Antibody Fv design against a head-tail adaptor protein

Target, the head-tail adaptor protein: MTALYGDTVTILRAGYLVDKYGNPTSQRDWANATRTPVSGVSVQPDVSTEATGDRGTITTGWRLFTPKGRDLDLLATDRVEFDGMALEVDGEIARYRVSGRVHHVEARLKRVTG

Starting Fv, with each chain numbered sequentially: VH: QVQLVQSGAEVKKPGSSVKVSCKASGGTFSLNVFSWVRQAPGQGLEWMGWINPLQGSTNYAQKFQGRVIITADESSNTAYMELNSLKSEDTAVYYCAKGLGRGGYGTPPFSPGGLAIWGQGTMVTVSS VL: DIVLTQTPLSLPVSLGDQASISCRSSQSLVTVYGVNELHWYLQKPGQSPKLLIYKASNRASGVPDRFSGSGSGTDFTLKISRVEAEDLGVYFCSQNLRSDSITFGAGTKLELK

The predicted pose of the binder on its target:
Amino acid sequence: MTALYGDTVTILRAGYLVDKYGNPTSQRDWANATRTPVSGVSVQPDVSTEATGDRGTITTGWRLFTPKGRDLDLLATDRVEFDGMALEVDGEIARYRVSGRVHHVEARLKRVTG
Amino acid sequence: QVQLVQSGAEVKKPGSSVKVSCKASGGTFSLNVFSWVRQAPGQGLEWMGWINPLQGSTNYAQKFQGRVIITADESSNTAYMELNSLKSEDTAVYYCAKGLGRGGYGTPPFSPGGLAIWGQGTMVTVSS
Amino acid sequence: DIVLTQTPLSLPVSLGDQASISCRSSQSLVTVYGVNELHWYLQKPGQSPKLLIYKASNRASGVPDRFSGSGSGTDFTLKISRVEAEDLGVYFCSQNLRSDSITFGAGTKLELK
Repeated sequence: MTALYGDTVTILRAGYLVDKYGNPTSQRDWANATRTPVSGVSVQPDVSTEATGDRGTITTGWRLFTPKGRDLDLLATDRVEFDGMALEVDGEIARYRVSGRVHHVEARLKRVTG
Repeated sequence: QVQLVQSGAEVKKPGSSVKVSCKASGGTFSLNVFSWVRQAPGQGLEWMGWINPLQGSTNYAQKFQGRVIITADESSNTAYMELNSLKSEDTAVYYCAKGLGRGGYGTPPFSPGGLAIWGQGTMVTVSS
Repeated sequence: DIVLTQTPLSLPVSLGDQASISCRSSQSLVTVYGVNELHWYLQKPGQSPKLLIYKASNRASGVPDRFSGSGSGTDFTLKISRVEAEDLGVYFCSQNLRSDSITFGAGTKLELK
């Protein structure tokens, strides 16, 4: 199914907020982040079946996959917009290699708190 | 500073195809997302699609899905838009355009939204 | 699917007049970061469009301060405090809230009466 990698995400990369004197602060300026769309990826929910409610599952995060032969210009400090959600990278970005070349990329994502 | 220079005007017959080029100079080609926008005479602007050359990914407006192919050649810093099965209503000026996206390494911490840089446009006339 | 409706479609003015152009969106254009992804362009006769206002209210580089943008959510306004001859042309609003759909308003022609 060609739709296995049918997701489009937007990668946000932010500089730092500046104070009124033009000096950078330690906080990222997400409102003015660059927004770069990327299609042809797969974003899959990470679900738990341990829920005791009437729904039976809880989404605990997401995993982003690139197809074979595709790298991804994603930093651990970037954010990802997907399906109306603001997500951030959870941990390190895994770049799987075959014969010294990137085979594919996997990143765990979690909802931005705040 | 990035500049976008497009190929020259074309006259085409119905049923044929056209391929318009957009050569970027300045900046880093592959770090930019390029959009194609057309404008029929006396009409408004219509987005056709974008390409992300670094990722090799595209997205097309639903109206053009199946008729448009957007490609990029990093070795020549050129984006291309091909429109197939031309009809008289495809007569328009075709623009390539980009925002000040990730190709702006070293830019101020604020990036403007929208399409900040436009090519000069390419008139495509479809007539019998 | 986001439709942008501009009013008026034609705006005759005298030089020195204040002009006001409206753009109404079928959906809210506010991102999760509180940013309105609504932009304004001017297209002068025979030229490519030029970005005037980005993210509802920010002037692009080199745009005079007689241009201002306002609004949030679904209702946006572009104002020109004193129209000059170089301001004549067609004004478009545009949105890119989601990367899979970019749309433009139909345009407002600013012309001498």

All structures here were modeled, and every effect on binding is a prediction drawn from them rather than a measurement.

The first mutant, made with the starting design as the template, was light-chain K55Y. This CDR-L2 lysine hydrogen-bonded to the backbone of target A31. The K55Y mutant was predicted to bind the target far less tightly than the template. The model could not place it on the target with confidence, leaving no contacts to compare. A flexible lysine can bring its amino group to a backbone carbonyl, and a rigid tyrosine ring probably could not reproduce that geometry. The mutation was dropped.

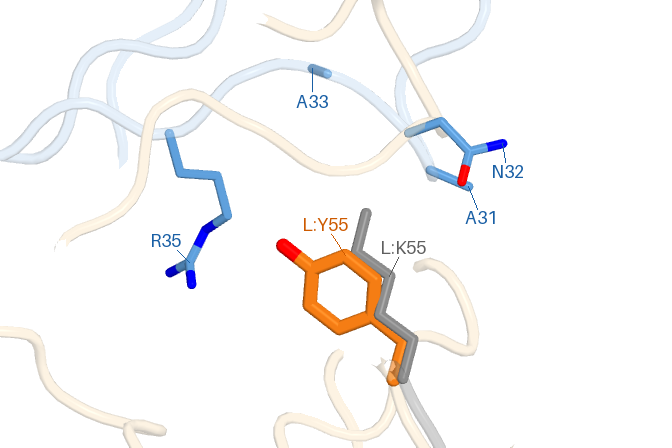
Light-chain K55Y near target A31, N32 and R35, laid onto the template's pose, with the old side chain gray, the new one orange and target residues blue. The close-ups each come from a single predicted structure, whose polar contacts are dashed; some don't hold up in repeat predictions, and the text doesn't count them.

Heavy-chain R102H changed a CDR-H3 arginine that lay against target T36 and D73 and formed a salt bridge with D73, while also sitting near the like charge of target R13. The mutant was a worse predicted binder than the template, and its position on the target was uncertain. Histidine is shorter and mostly uncharged, so it presumably gave up the reach and charge that suited D73. R102 stayed.

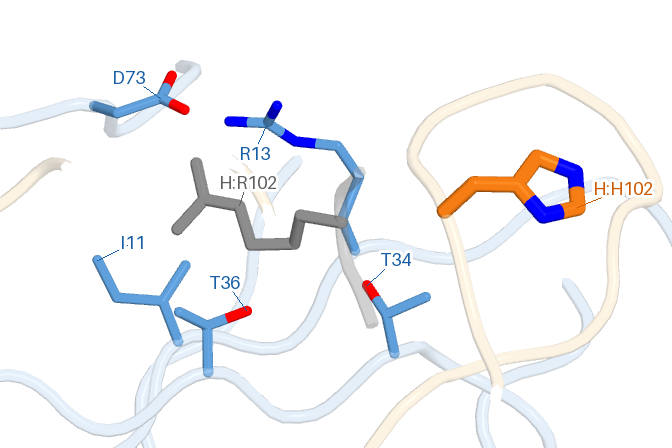
Heavy-chain R102H, laid onto the template's pose, with target R13, T36 and D73.

Next came heavy-chain Q55L/L100Y. Q55, in CDR-H2, rested against target V38 and L72 and made a backbone hydrogen bond to target R70, whereas L100, in CDR-H3, had no consistent target contact. Judged against the template, the mutant's modeled hold on the target was much looser. No reliable binding mode emerged. Leucine may have lacked the polarity needed beside the target's loop, or tyrosine may have disturbed CDR-H3, but the effects could not be separated. Neither mutation was kept.

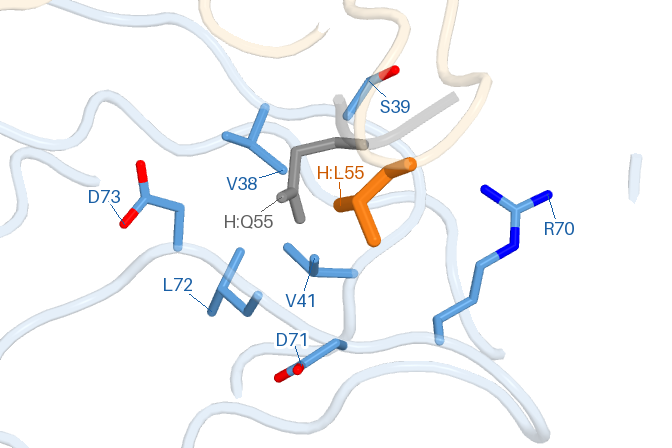
Heavy-chain Q55L with target V38, R70, D71, L72 and D73.

Light-chain V32D replaced a CDR-L1 valine that sat against target A86. The computed result was a probable large loss in affinity. The complex could not be modeled with confidence. Aspartate would put a negative charge against a nonpolar alanine and near target E81, which likely made it a poor match. The template was unchanged.

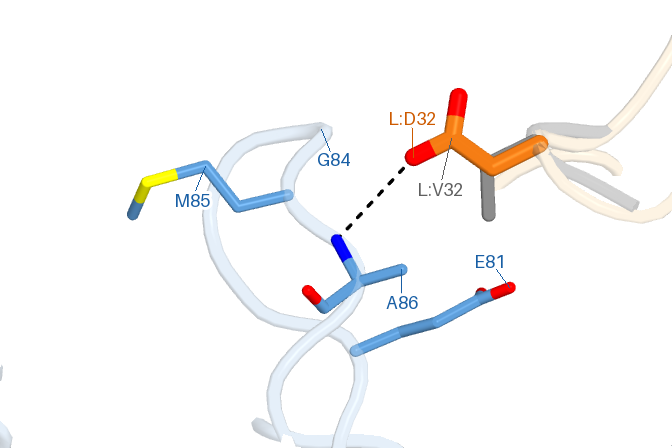
Light-chain V32D with target E81, G84, M85 and A86.

Heavy-chain R102T returned to the arginine that touched target T36 and paired with target D73. On this prediction, R102T would make binding weaker. Threonine made no lasting contact with the target. Elsewhere, heavy-chain P109 settled against target N32, and heavy-chain S57 lost its hydrogen bond to the backbone of target S39. Together with R102H, this suggested that the site preferred a long, positively charged side chain, despite the nearby target R13. The arginine was retained.

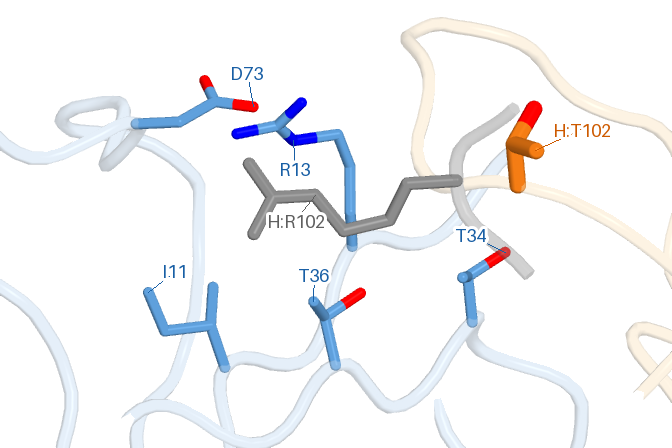
Heavy-chain R102T with target R13, T34, T36 and D73.

In heavy-chain V33P/P109I, the CDR-H1 valine had contacted target P37, and the CDR-H3 proline had only grazed target Y16, V18, D29 and N32. The mutant was expected to bind less tightly than the template. Its placement was too uncertain for contacts to explain why. Adding a proline to one loop and removing one from another could have altered the shape of either. Both were discarded.

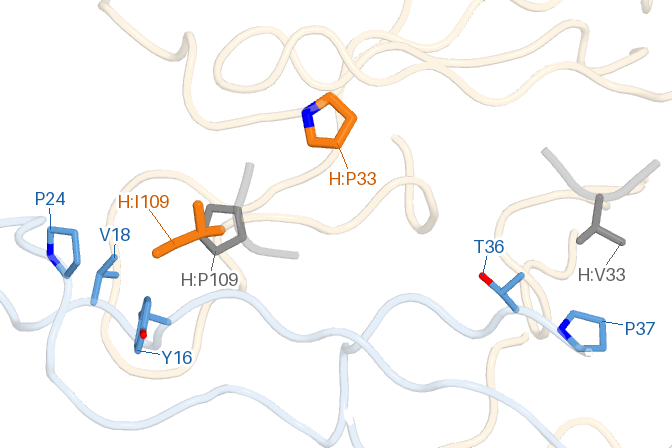
Heavy-chain V33P/P109I with target Y16, V18, T36 and P37.

Heavy-chain S111T was then combined with light-chain Y33I/V35H/K55Y. Heavy-chain S111 shared a main-chain hydrogen bond with target N32. On the light chain, Y33 lay against target L12, W30, R79 and A86, V35 touched target A31, and K55 bonded to that alanine's backbone. This mutant was a far worse predicted binder than the template, and the model found no dependable arrangement for it. K55Y had already caused a large predicted loss alone, so little could be concluded about the other mutations. None was carried forward.

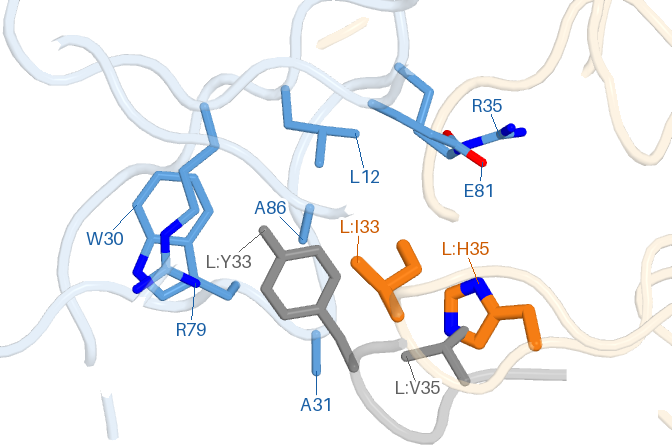
Light-chain Y33I/V35H with target L12, W30, A31, R79 and A86.

Light-chain Y33I was also tried by itself, replacing the CDR-L1 tyrosine that spanned target L12, W30, R79 and A86. Against the template, its modeled grip was far looser. Again the Fv could not be placed reliably. Isoleucine is hydrophobic but shorter, with no flat face or hydroxyl, so it probably could not cover this patch of aliphatic, aromatic and charged side chains. Y33 stayed.

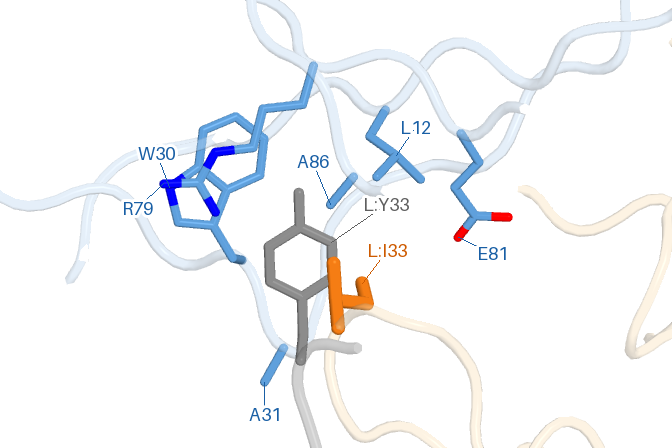
Light-chain Y33I with target L12, W30, R79 and A86.

Heavy-chain P108V/F110R/S111N/G113N rewrote much of the later part of CDR-H3. F110 had leaned on target N32 and S111 had bonded to its backbone, while P108 and G113 had no regular contact with the target. The prediction was a probable gain in affinity. In the new loop, N111 lay against target T34 and N113 against target R35, R110 only brushed target N32, and V108 stayed clear. Heavy-chain R102 no longer packed against target D73, and light-chain E37 lost its packing with target R35 but kept the salt bridge. The polar side chains may have suited the target's T34 and R35 stretch, though no single mutation could be credited. This mutant became the template.

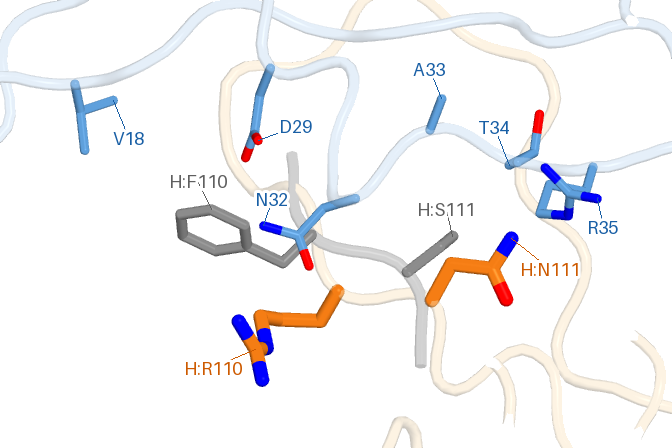
Heavy-chain F110R/S111N with target D29, N32, T34 and R35.

Light-chain E37F changed the CDR-L1 glutamate that formed the salt bridge with target R35. On this prediction, E37F would make binding much weaker. No trustworthy model of the complex resulted. Phenylalanine can stack against arginine, but here it probably left the positive charge without a partner while adding bulk. E37 was retained.

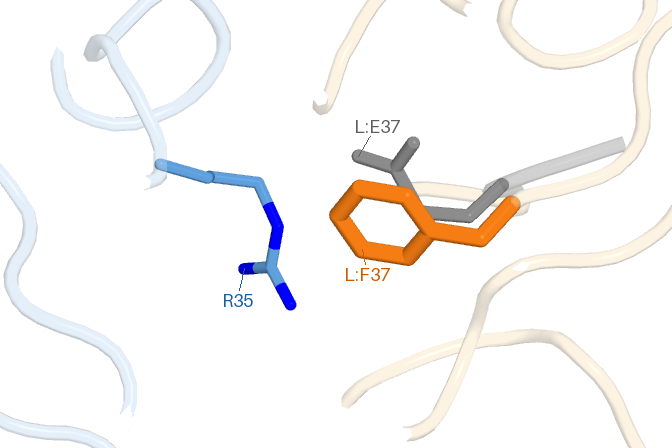
Light-chain E37F, laid onto the template's pose, with target R35.

Heavy-chain P109S altered a CDR-H3 proline that, in the current template, rested on target D29. The mutant was predicted to bind about as well as the template. Serine made only glancing contact with target N32, and heavy-chain R102 picked up a contact with target T34. Either the proline's contact mattered little or the new one offset its loss. With no clear gain, the template stayed as it was.

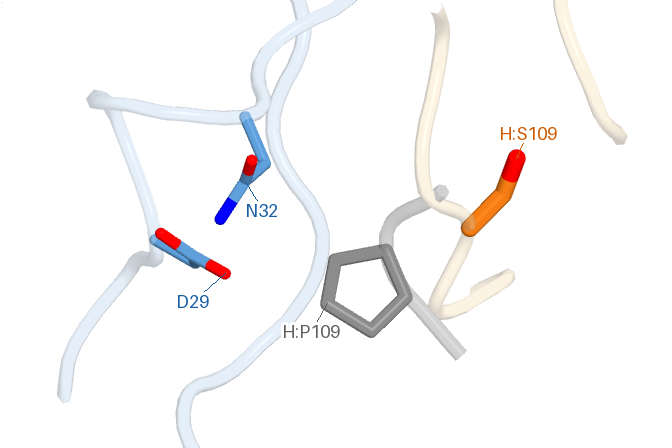
Heavy-chain P109S with target D29 and N32.

Heavy-chain N113A was paired with light-chain V35I. The asparagine had touched target R35, and the valine target A31. The mutant was a poorer predicted binder than the template. Light-chain I35 still met target A31, but heavy-chain A113 had no persistent contact and heavy-chain N111 came away from target T34. Loosening of CDR-H3 was a plausible cause, although an effect of the larger isoleucine could not be excluded. Neither mutation was adopted.

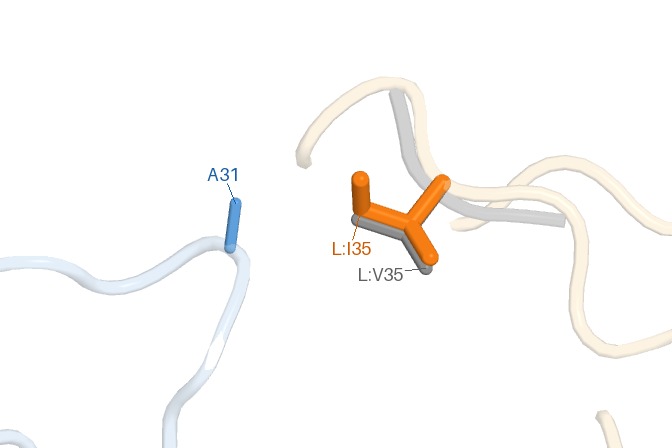
Light-chain V35I with target A31.

Light-chain V32I added one carbon to the valine that sat against target A86. Compared with the template, the mutant's computed hold on the target was looser. Isoleucine touched the same alanine and nothing new, so the contacts did not explain the loss. The mutation was set aside.

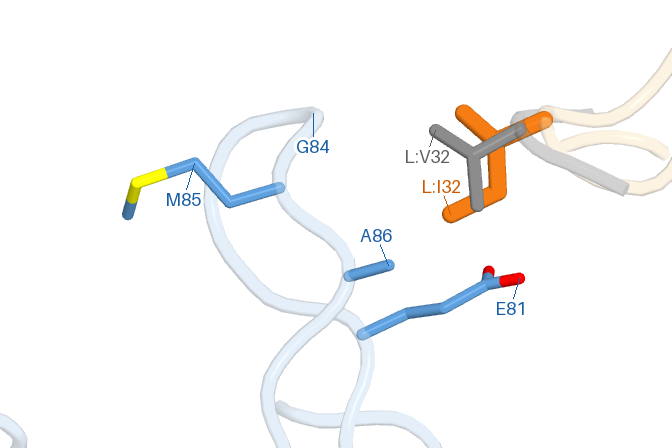
Light-chain V32I with target E81, G84, M85 and A86.

Heavy-chain G103D/Y105D put two acidic residues into CDR-H3, where G103 had only skimmed target T34 and Y105 target Y16. The modeled result was a probable gain in affinity. Neither aspartate kept any contact with the target. However, heavy-chain R110 formed a salt bridge with target D29, while heavy-chain N111 lost touch with target T34. The benefit therefore seemed indirect, perhaps through the loop's shape or overall charge, and could not be assigned to either mutation. This mutant became the template.

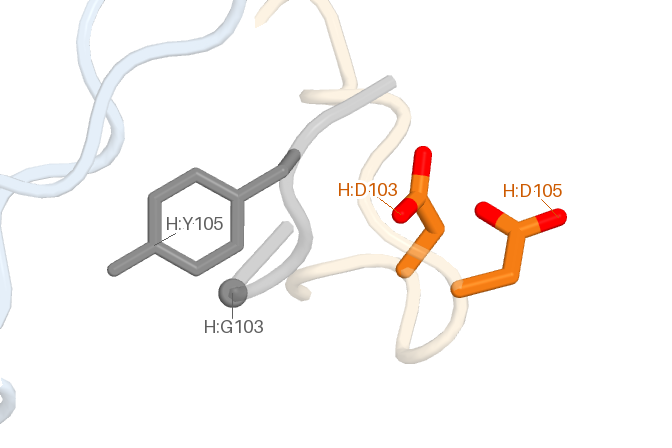
Heavy-chain G103D/Y105D, with the previous binder laid onto the new pose and no target residue close enough to draw.

Light-chain V32F placed an aromatic ring where the valine had met target A86. On this prediction, V32F would make binding stronger. Phenylalanine kept the A86 contact and also reached target V112, although heavy-chain R110 lost its salt bridge with target D29. Since isoleucine had fared worse than valine, hydrophobicity alone was an unlikely explanation. The ring's shape and its reach to V112 probably made the difference. The mutation was kept.

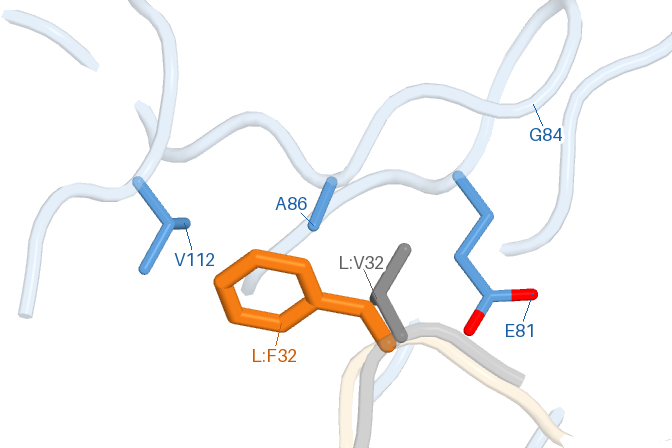
Light-chain V32F with target E81, G84, A86 and V112.

The best design overall carried heavy-chain G103D/Y105D/P108V/F110R/S111N/G113N and light-chain V32F. It was predicted to bind far better than the starting Fv, and its interface was modeled with confidence.

Final Fv: VH: QVQLVQSGAEVKKPGSSVKVSCKASGGTFSLNVFSWVRQAPGQGLEWMGWINPLQGSTNYAQKFQGRVIITADESSNTAYMELNSLKSEDTAVYYCAKGLGRDGDGTVPRNPNGLAIWGQGTMVTVSS VL: DIVLTQTPLSLPVSLGDQASISCRSSQSLVTFYGVNELHWYLQKPGQSPKLLIYKASNRASGVPDRFSGSGSGTDFTLKISRVEAEDLGVYFCSQNLRSDSITFGAGTKLELK

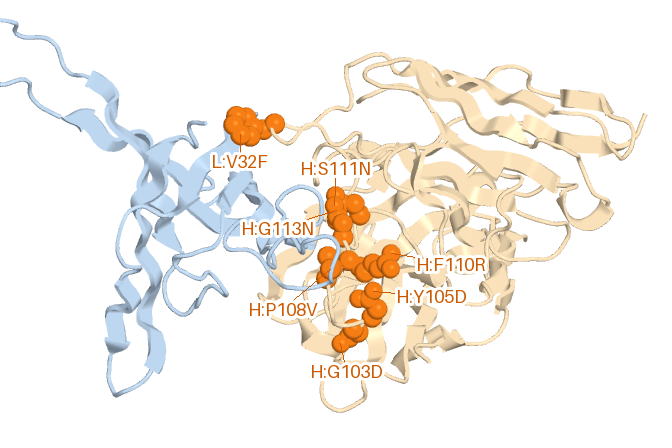
The final complex, with the target pale blue, the binder pale orange and side chains that differ from the start shown as orange spheres.

On the light chain, the predictions favored an aromatic ring at position 32 bridging target A86 and V112, and a tyrosine at 33 covering target L12, W30 and R79, with a hydrogen bond to R79. They also favored a glutamate at 37 opposite target R35 and a lysine at 55 bonding to the backbone of target A31. Aspartate or isoleucine at 32, isoleucine at 33, phenylalanine at 37 and tyrosine at 55 each lowered predicted binding.

On the heavy chain, V33, W50, N52, L54, Q55, S57 and T58 held the target's P37 to S39 strand and R70 to D73 loop through nonpolar packing and backbone hydrogen bonds. None was mutated alone, but both mutants touching this group fared worse. Arginine was favored over histidine or threonine at heavy-chain 102, though its salt bridge with target D73 was absent from the final model. The rest of CDR-H3 offered the most room for change. There the predictions favored a more polar loop, but its contacts shifted between templates, so its mutations were supported as sets rather than individually.